# Side chain by side chain: a minibinder for a heme NO-binding protein

The target is a heme NO-binding domain-containing protein from Moraxellaceae, possibly just one domain of it.

Target sequence: MSFNFYAISRFKNSEAIFDAKWTNIANFIENIGIENINDYLIVENDFIDFLRMFYTDSSTIPQEKYGLSLLGFCINVHDLKSFGEKHFYGLEGVETRLYRLAKLNINYIPEDDLNFLLRCWVRDLCSIYFFEVGTGSFLRSSDESFTFTMMLRENIEISDIFEPVDNVYIHEALDPDR

Starting binder: MIFIWLSMDDDEFAMQAAQFVIKVYVKALKEQSGKSLTLSEARQMYRFIIGGNPDLDLTEEEYEELLKQ

Structure prediction before any mutation:
């Protein structure tokens, strides 16, 4: 079984990385200003929309090829007390809600809970391994906010799962073990 | 669809997540198609989840123990 690896970020190229004025919601508010928060939220919501497609679309591929359909999460909630309050802009009861979600034994996650979980993930309030077991298709955090690593089985195309999303760029990456 | 929720420190989370994902995949593959996952395939999945610690790899004994669960 062979896999293709991808890096996902908000940057089209390395030049855009060097020009970036913010990296997370807290330094956006500090450096750009809360009066401009909608500019940040557009990018955050684009990532949530992108990540949600993995949940909604990846499960159909295994049924066509392998007769498997098994989608899941592993979630690690970070030490939320170490985060400044700006990280929680527009959110309340984050710790309680995340731990409640972690205890639920359900076959699917309600849409509002999924959107909340993905928002926490994009803000790096938790780490997630998001996976479809039938194909070995995986999506996880990288080392920074708004950065993700994806592994797809070789015969699965990005367009099988994702439609293009503004502010979200996908690049081929090397196997992290090579 | 199965959702499993873990909350622990980063290194322990990665190892528990990797072993869980492999166990669930092995079970689903066996139950739905009668096929098995090779140790080599399990290691590739494990290494991706662990994220580049060359000293941590799935041993044959660990994989065989996962198959018993």
């Amino acid at each position: 079984m062979s896999f293709n690896f991808y890096a996902i970020s908000r940057f089209k190229n390395s030049e855009a990385i060097f020009d970036a004025k913010w990296t997370n919601i807290a330094n956006f508010i500090e450096n750009i200003g809360i009066e401009n928060i909608n500019d940040y939220l557009i990018v955050e919501n684009d990532f949530i929309d992108f990540l949600r497609m993995f949940y909604t679309d990846s499960s159909t591929i295994p049924q066509e090829k392998y007769g498997l359909s098994l989608l899941g999460f592993c979630i690690n909630v970070h030490d939320l007390k170490s985060f400044g309050e700006k990280h929680f802009y527009g959110l309340e009861g984050v710790e309680t809600r995340l731990y409640r979600l972690a205890k639920l034994n359900i076959n699917y996650i309600p849409e509002d809970d999924l959107n909340f979980l993905l928002r926490c993930w994009v803000r790096d309030l938790c780490s997630i391994y998001f996976f479809e077991v039938g194909t070995g298709s995986f999506l996880r955090s990288s080392d920074e906010s708004f950065t993700f690593t994806m592994m797809l089985r070789e015969n699965i195309e990005i367009s099988d799962i994702f439609e293009p999303v503004d502010n979200v760029y996908i690049h081929e990456a090397l196997d992290p073990d090579r | 669809m199965i959702f499993i929720w873990l909350s622990m420190d980063d290194d322990e989370f990665a190892m528990q997540a990797a072993q869980f994902v492999i166990k669930v995949y092995v079970k689903a593959l066996k139950e739905q198609s009668g096929k098995s996952l090779t140790l080599s395939e399990a290691r590739q999945m494990y290494r991706f989840i662990i994220g580049g610690n060359p000293d941590l790899d799935l041993t044959e004994e660990e994989y065989e123990e996962l198959l018993k669960q």

None of these binders has been made or tested; all structures and outcomes are computed predictions.

## 1. L6F

Would L6F strengthen the binder's grip?

Prediction: Yes, it strengthens binding and becomes the running best.

On the binder's strand, L6 grazes target I75, N76 and V77, and F6 only brushes the latter two, so local contacts don't explain the gain. Elsewhere, binder Y25 gains a hydrogen bond to target R153, and binder R47 a salt bridge to target D177.

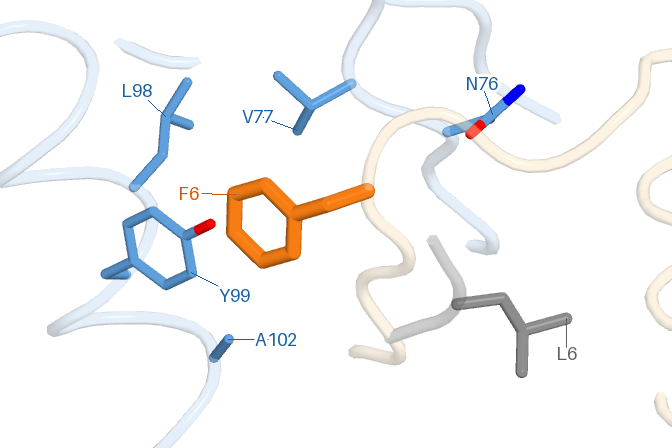
L6F near target N76 and V77, with the old side chain gray, the new one orange and target residues blue. Throughout, dashed lines are the polar contacts of just the one model drawn; a bond that most other predictions lack is treated as absent in the text.

## 2. F13Y, A17G, F48Y

Is this variant worth synthesizing for tighter binding?

Prediction: No, it probably binds far worse.

In the binder's first helix, F13 and A17 both rest on target C74 and Y129. Neither replacement holds a steady contact, and the pose shifts. In the second helix, Y48 keeps most of F48's neighbors and adds hydrogen bonds to target T149 and M150, so the damage may lie in the first helix.

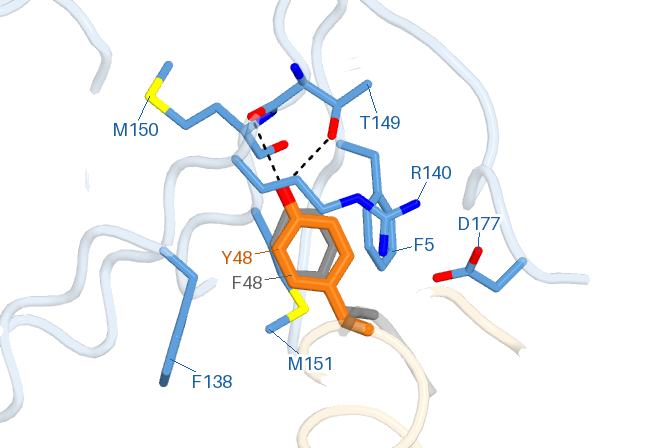
F48Y among target F5, F138, R140, T149, M150 and M151.

## 3. W5K, V24A, L29N

Is binding impaired by these swaps?

Prediction: No, it's roughly preserved, and the running best stays.

Binder W5 packs against target I75, whereas K5 makes backbone hydrogen bonds with I75 and V77, which may compensate. First-helix positions 24 and 29 have little target contact before or after.

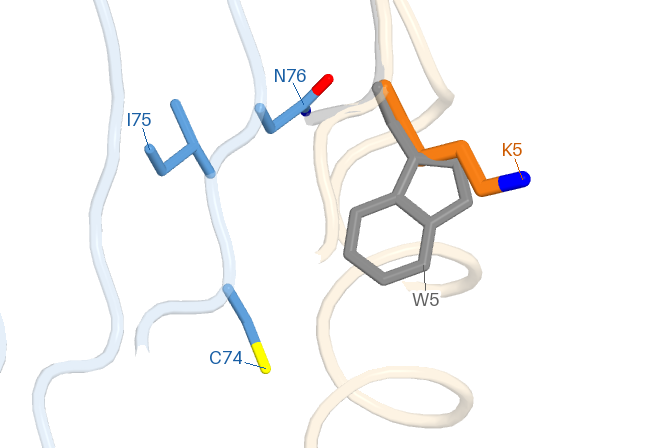
W5K beside target C74, I75 and N76.

## 4. Y25R, Q44K, I49A

What's the call on this trio: keep, cut or indifferent?

Prediction: Keep; binding improves, and all three join the running best.

Binder R25 trades tyrosine's hydrogen bond with target R153 for bonds to the target's V133 and G134 backbone, despite R153's nearby positive charge. In the second helix, Q44 leans on target F3, while K44 forms a salt bridge with target D175. Binder A49 loses isoleucine's packing on target Y129 but adds a backbone bond to target R140. The new polar contacts plausibly help, though no swap is isolated.

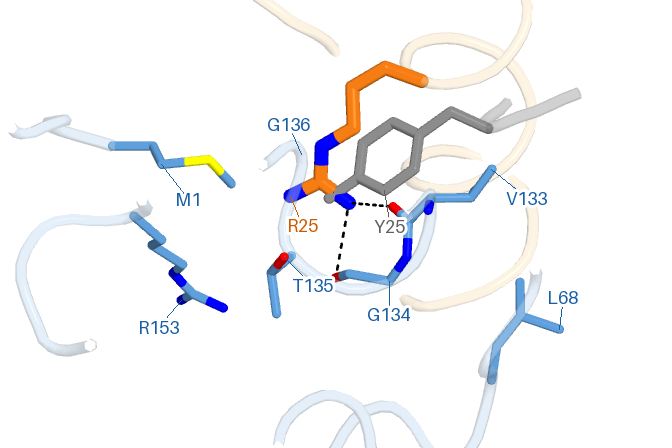
Y25R near target V133, G134, T135, G136 and R153.

## 5. F48L

Would F48L tighten the hold on the target?

Prediction: No, it weakens the grip severely.

Binder F48 nestles among target F5, F138, T149, M150, M151 and P176. Leucine loses F138, T149 and M150. It is hydrophobic too, but apparently lacks the size and flat face to fill this pocket.

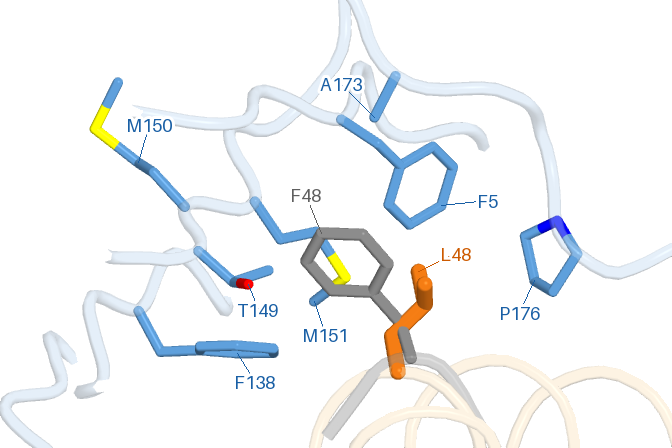
F48L amid target F5, F138, T149, M150, M151 and P176.

## 6. W5F, M8G, A49I

Does this combination merit synthesis?

Prediction: No, it likely binds far worse, with no reliable pose.

In the running best, binder W5 now lies against hydrophobic target I75, V77, L98, L101 and A102. Binder M8 bonds through its backbone to target N76, and A49 to target Y129 and R140. A smaller ring or a floppier loop could be responsible, since earlier designs accommodate I49.

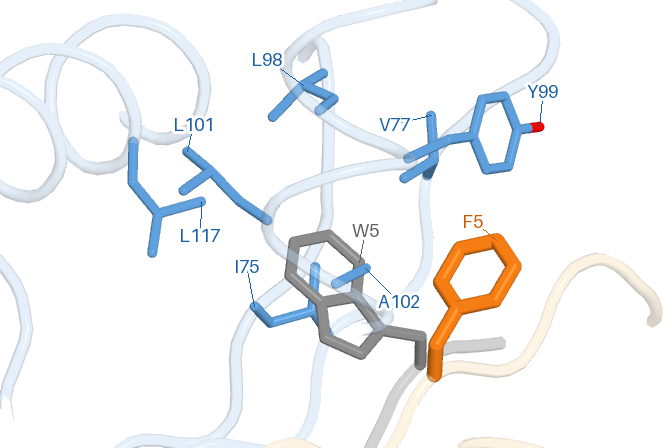
W5F near target I75, V77, L98, L101 and A102.

## 7. I2Q, I50A

Do I2Q and I50A impair binding?

Prediction: Yes, it's badly impaired.

Binder I2 packs on target L70 and pairs backbones with L71 and F73. Polar Q2 bonds to the target's L104 and I106 backbone instead, and binder M1 loses target Y55, L71 and F73, suggesting a displaced strand tip. Binder A50 gives up only isoleucine's faint contact with target Y129 and R140.

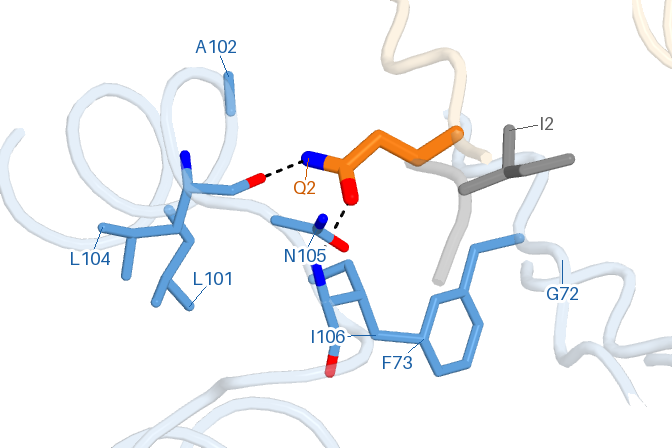
I2Q near target F73, L104 and I106.

## 8. F6L, E41K

Keep, cut or indifferent on this pair?

Prediction: Cut; binding worsens sharply.

Binder F6 by now packs along target C74, I75 and N76 and pairs backbones with I75 and V77. L6 merely skims N76. In the second helix, K41 retains glutamate's bond to the target's M1 backbone but stops packing there. The first variant also favors phenylalanine at 6, though the charge reversal may contribute here.

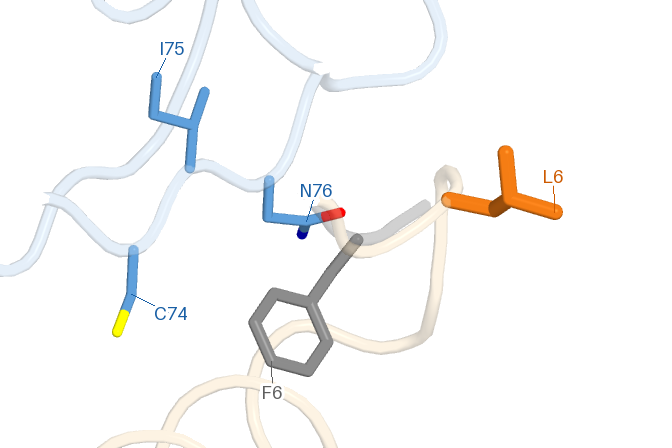
F6L alongside target C74, I75 and N76.

## 9. F3L, W5M, R25N

Would these swaps strengthen the grip?

Prediction: No, they weaken it greatly.

Binder F3 packs on target F73 and I109, and W5 on the patch around target L101. L3 and M5 lose that packing and pair backbones with the target instead, as though the strand has slipped. Binder N25 still bonds to the target's G134 loop but lacks arginine's packing.

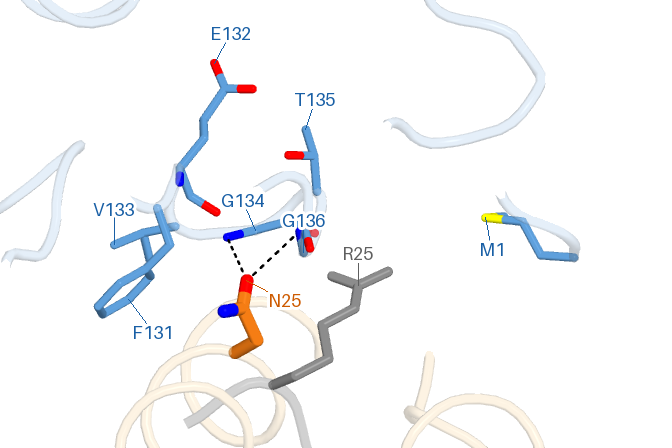
R25N beside target V133, G134, T135 and G136.

## 10. A14L, R25K, A28L

Is this one worth making for a tighter binder?

Prediction: No, it probably binds worse.

All three sit in the binder's first helix. K25 keeps arginine's bonds to the target's V133 and G134 backbone but loses packing on target M1, T135 and G136. L28 settles on target V133, which alanine only grazes, while position 14 stays marginal. Binder F13 and F20 lose target Y129 and C74 respectively, so the added bulk may nudge the helix.

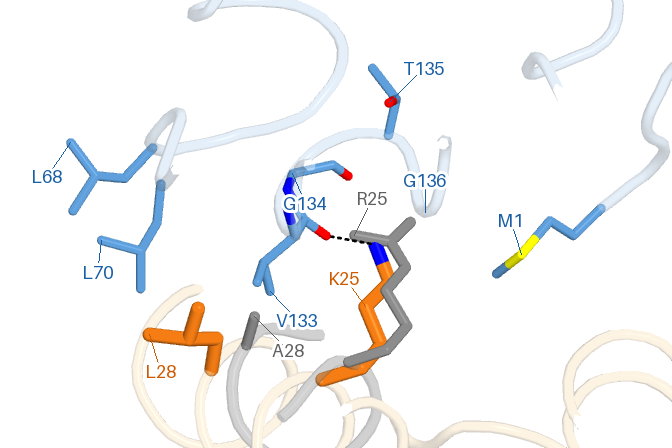
R25K and A28L near target L68, V133, G134 and G136.

## 11. Q32M, E41P

Does binding suffer with Q32M and E41P?

Prediction: Yes, heavily, and no dependable pose emerges.

Binder Q32 rests on target L68, and E41 bonds to the target's M1 backbone. Proline lacks a backbone NH and could distort the second helix, but methionine can't be cleared.

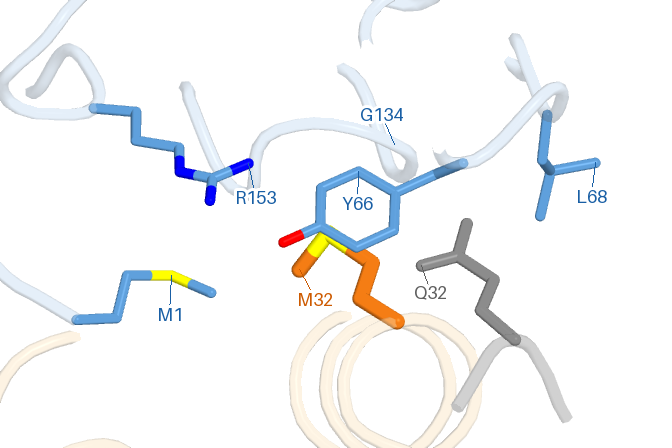
Q32M, laid onto the earlier pose, near target Y66 and L68.

## 12. D9E, Q32Y

What's the verdict here: keep, cut or indifferent?

Prediction: Keep; binding improves, and both swaps enter the running best.

Binder Y32 packs on target L68 as glutamine does, and its ring may suit that greasy side chain better. In the binder's loop, E9 loses aspartate's light touch on target N76, and neighboring D10 loses hydrogen bonds to target N76 and H78. The contacts explain the gain only partly.

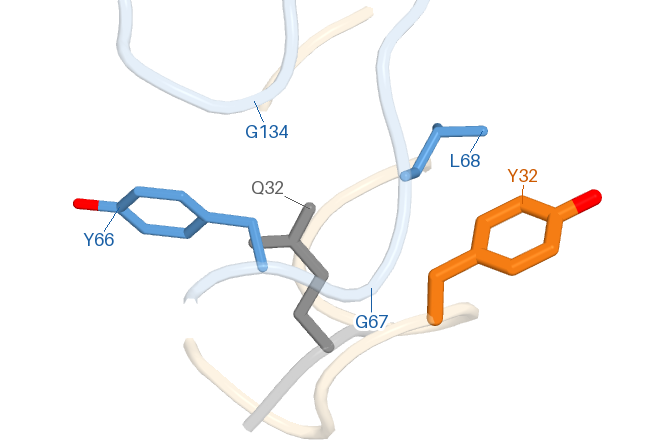
Q32Y beside target Y66, G67 and L68.

## 13. Y32Q, K44A

Would Y32Q with K44A firm up the grip?

Prediction: No, it loosens it substantially.

Binder K44 now forms salt bridges with target D175 and D177, which alanine cannot do. Binder Q32 leaves tyrosine's place on target L68 for Y66 and G67. Either loss could matter, and binder D10's restored hydrogen bonds don't make up for them.

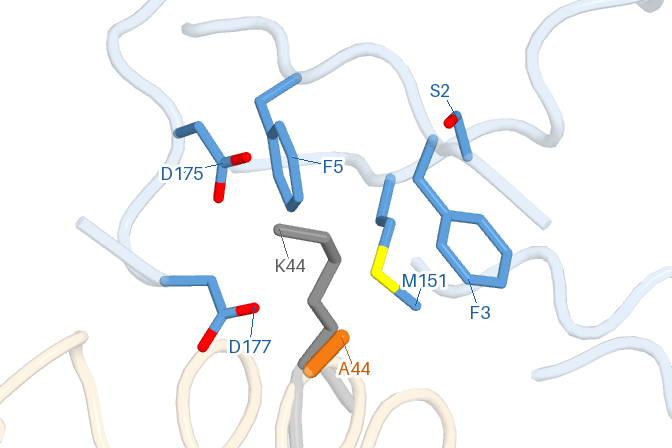
K44A near target M151, D175 and D177.

## 14. F13V, K44Y

Would this variant repay synthesis?

Prediction: No, expect much weaker binding.

Binder F13 spans target C74, N76, S127 and Y129, while the smaller valine reaches only N76. Binder Y44 exchanges lysine's salt bridges for packing on target F3. The pose shifts, perhaps because both helices lose an anchor.

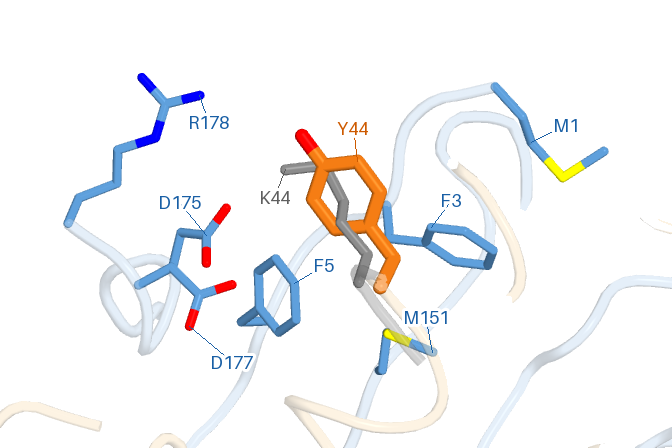
K44Y near target F3, D175 and D177.

## 15. W5V, R43S

Is binding harmed by W5V and R43S?

Prediction: Yes, it's strongly impaired.

The pose changes, and binder V5 ends up grazing target A7, S142 and T149, away from tryptophan's hydrophobic patch. In the second helix, S43 loses arginine's contact with target D177. Both shorter side chains may contribute.

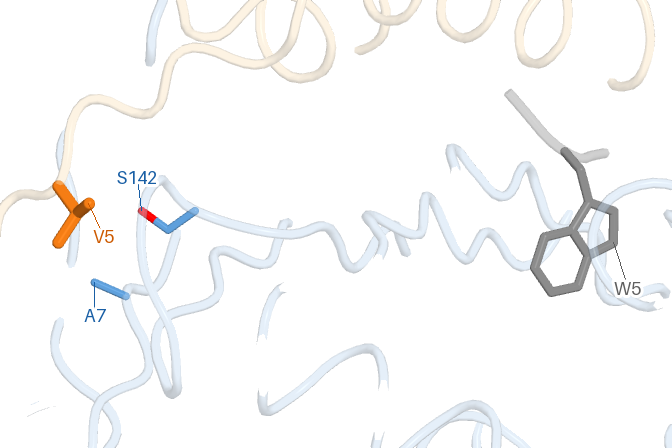
W5V near target A7 and S142, with the old binder laid onto the new pose.

## What this target wants

The best design is variant 12, carrying L6F, D9E, Y25R, Q32Y, Q44K and I49A. It is predicted to bind far better than the start, with a confidently modelled interface.

Best design: MIFIWFSMEDDEFAMQAAQFVIKVRVKALKEYSGKSLTLSEARKMYRFAIGGNPDLDLTEEEYEELLKQ

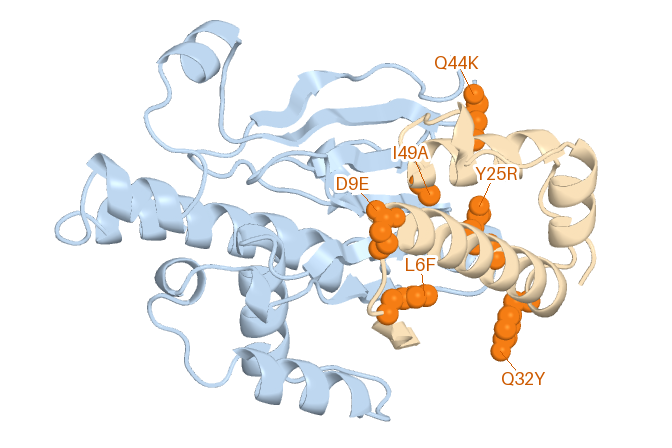
The whole final complex, with the target pale blue, the binder pale orange and side chains that differ from the start as orange spheres.

The predictions favor a hydrophobic binder strand paired with target L71 through V77, with isoleucine at 2 and aromatics at 3, 5 and 6. W5 covers the patch around target L101, although an early variant containing W5K holds level.

In the binder's first helix, they favor F13, A17, F20 and V21 against target C74, Y129, F131 and F138, arginine at 25 for the target's G134 loop, and tyrosine at 32 over target L68. In the second, they favor F48 in the pocket by target F138 and M150, and positive K44 and R47 facing target D175 and D177.

Avoid leucine at 48, and be wary of shrinking the other aromatics, removing the charge at 44 or putting proline in a helix. Only L6F and F48L are tried alone, so the remaining preferences are inferred from combined swaps and modelled contacts.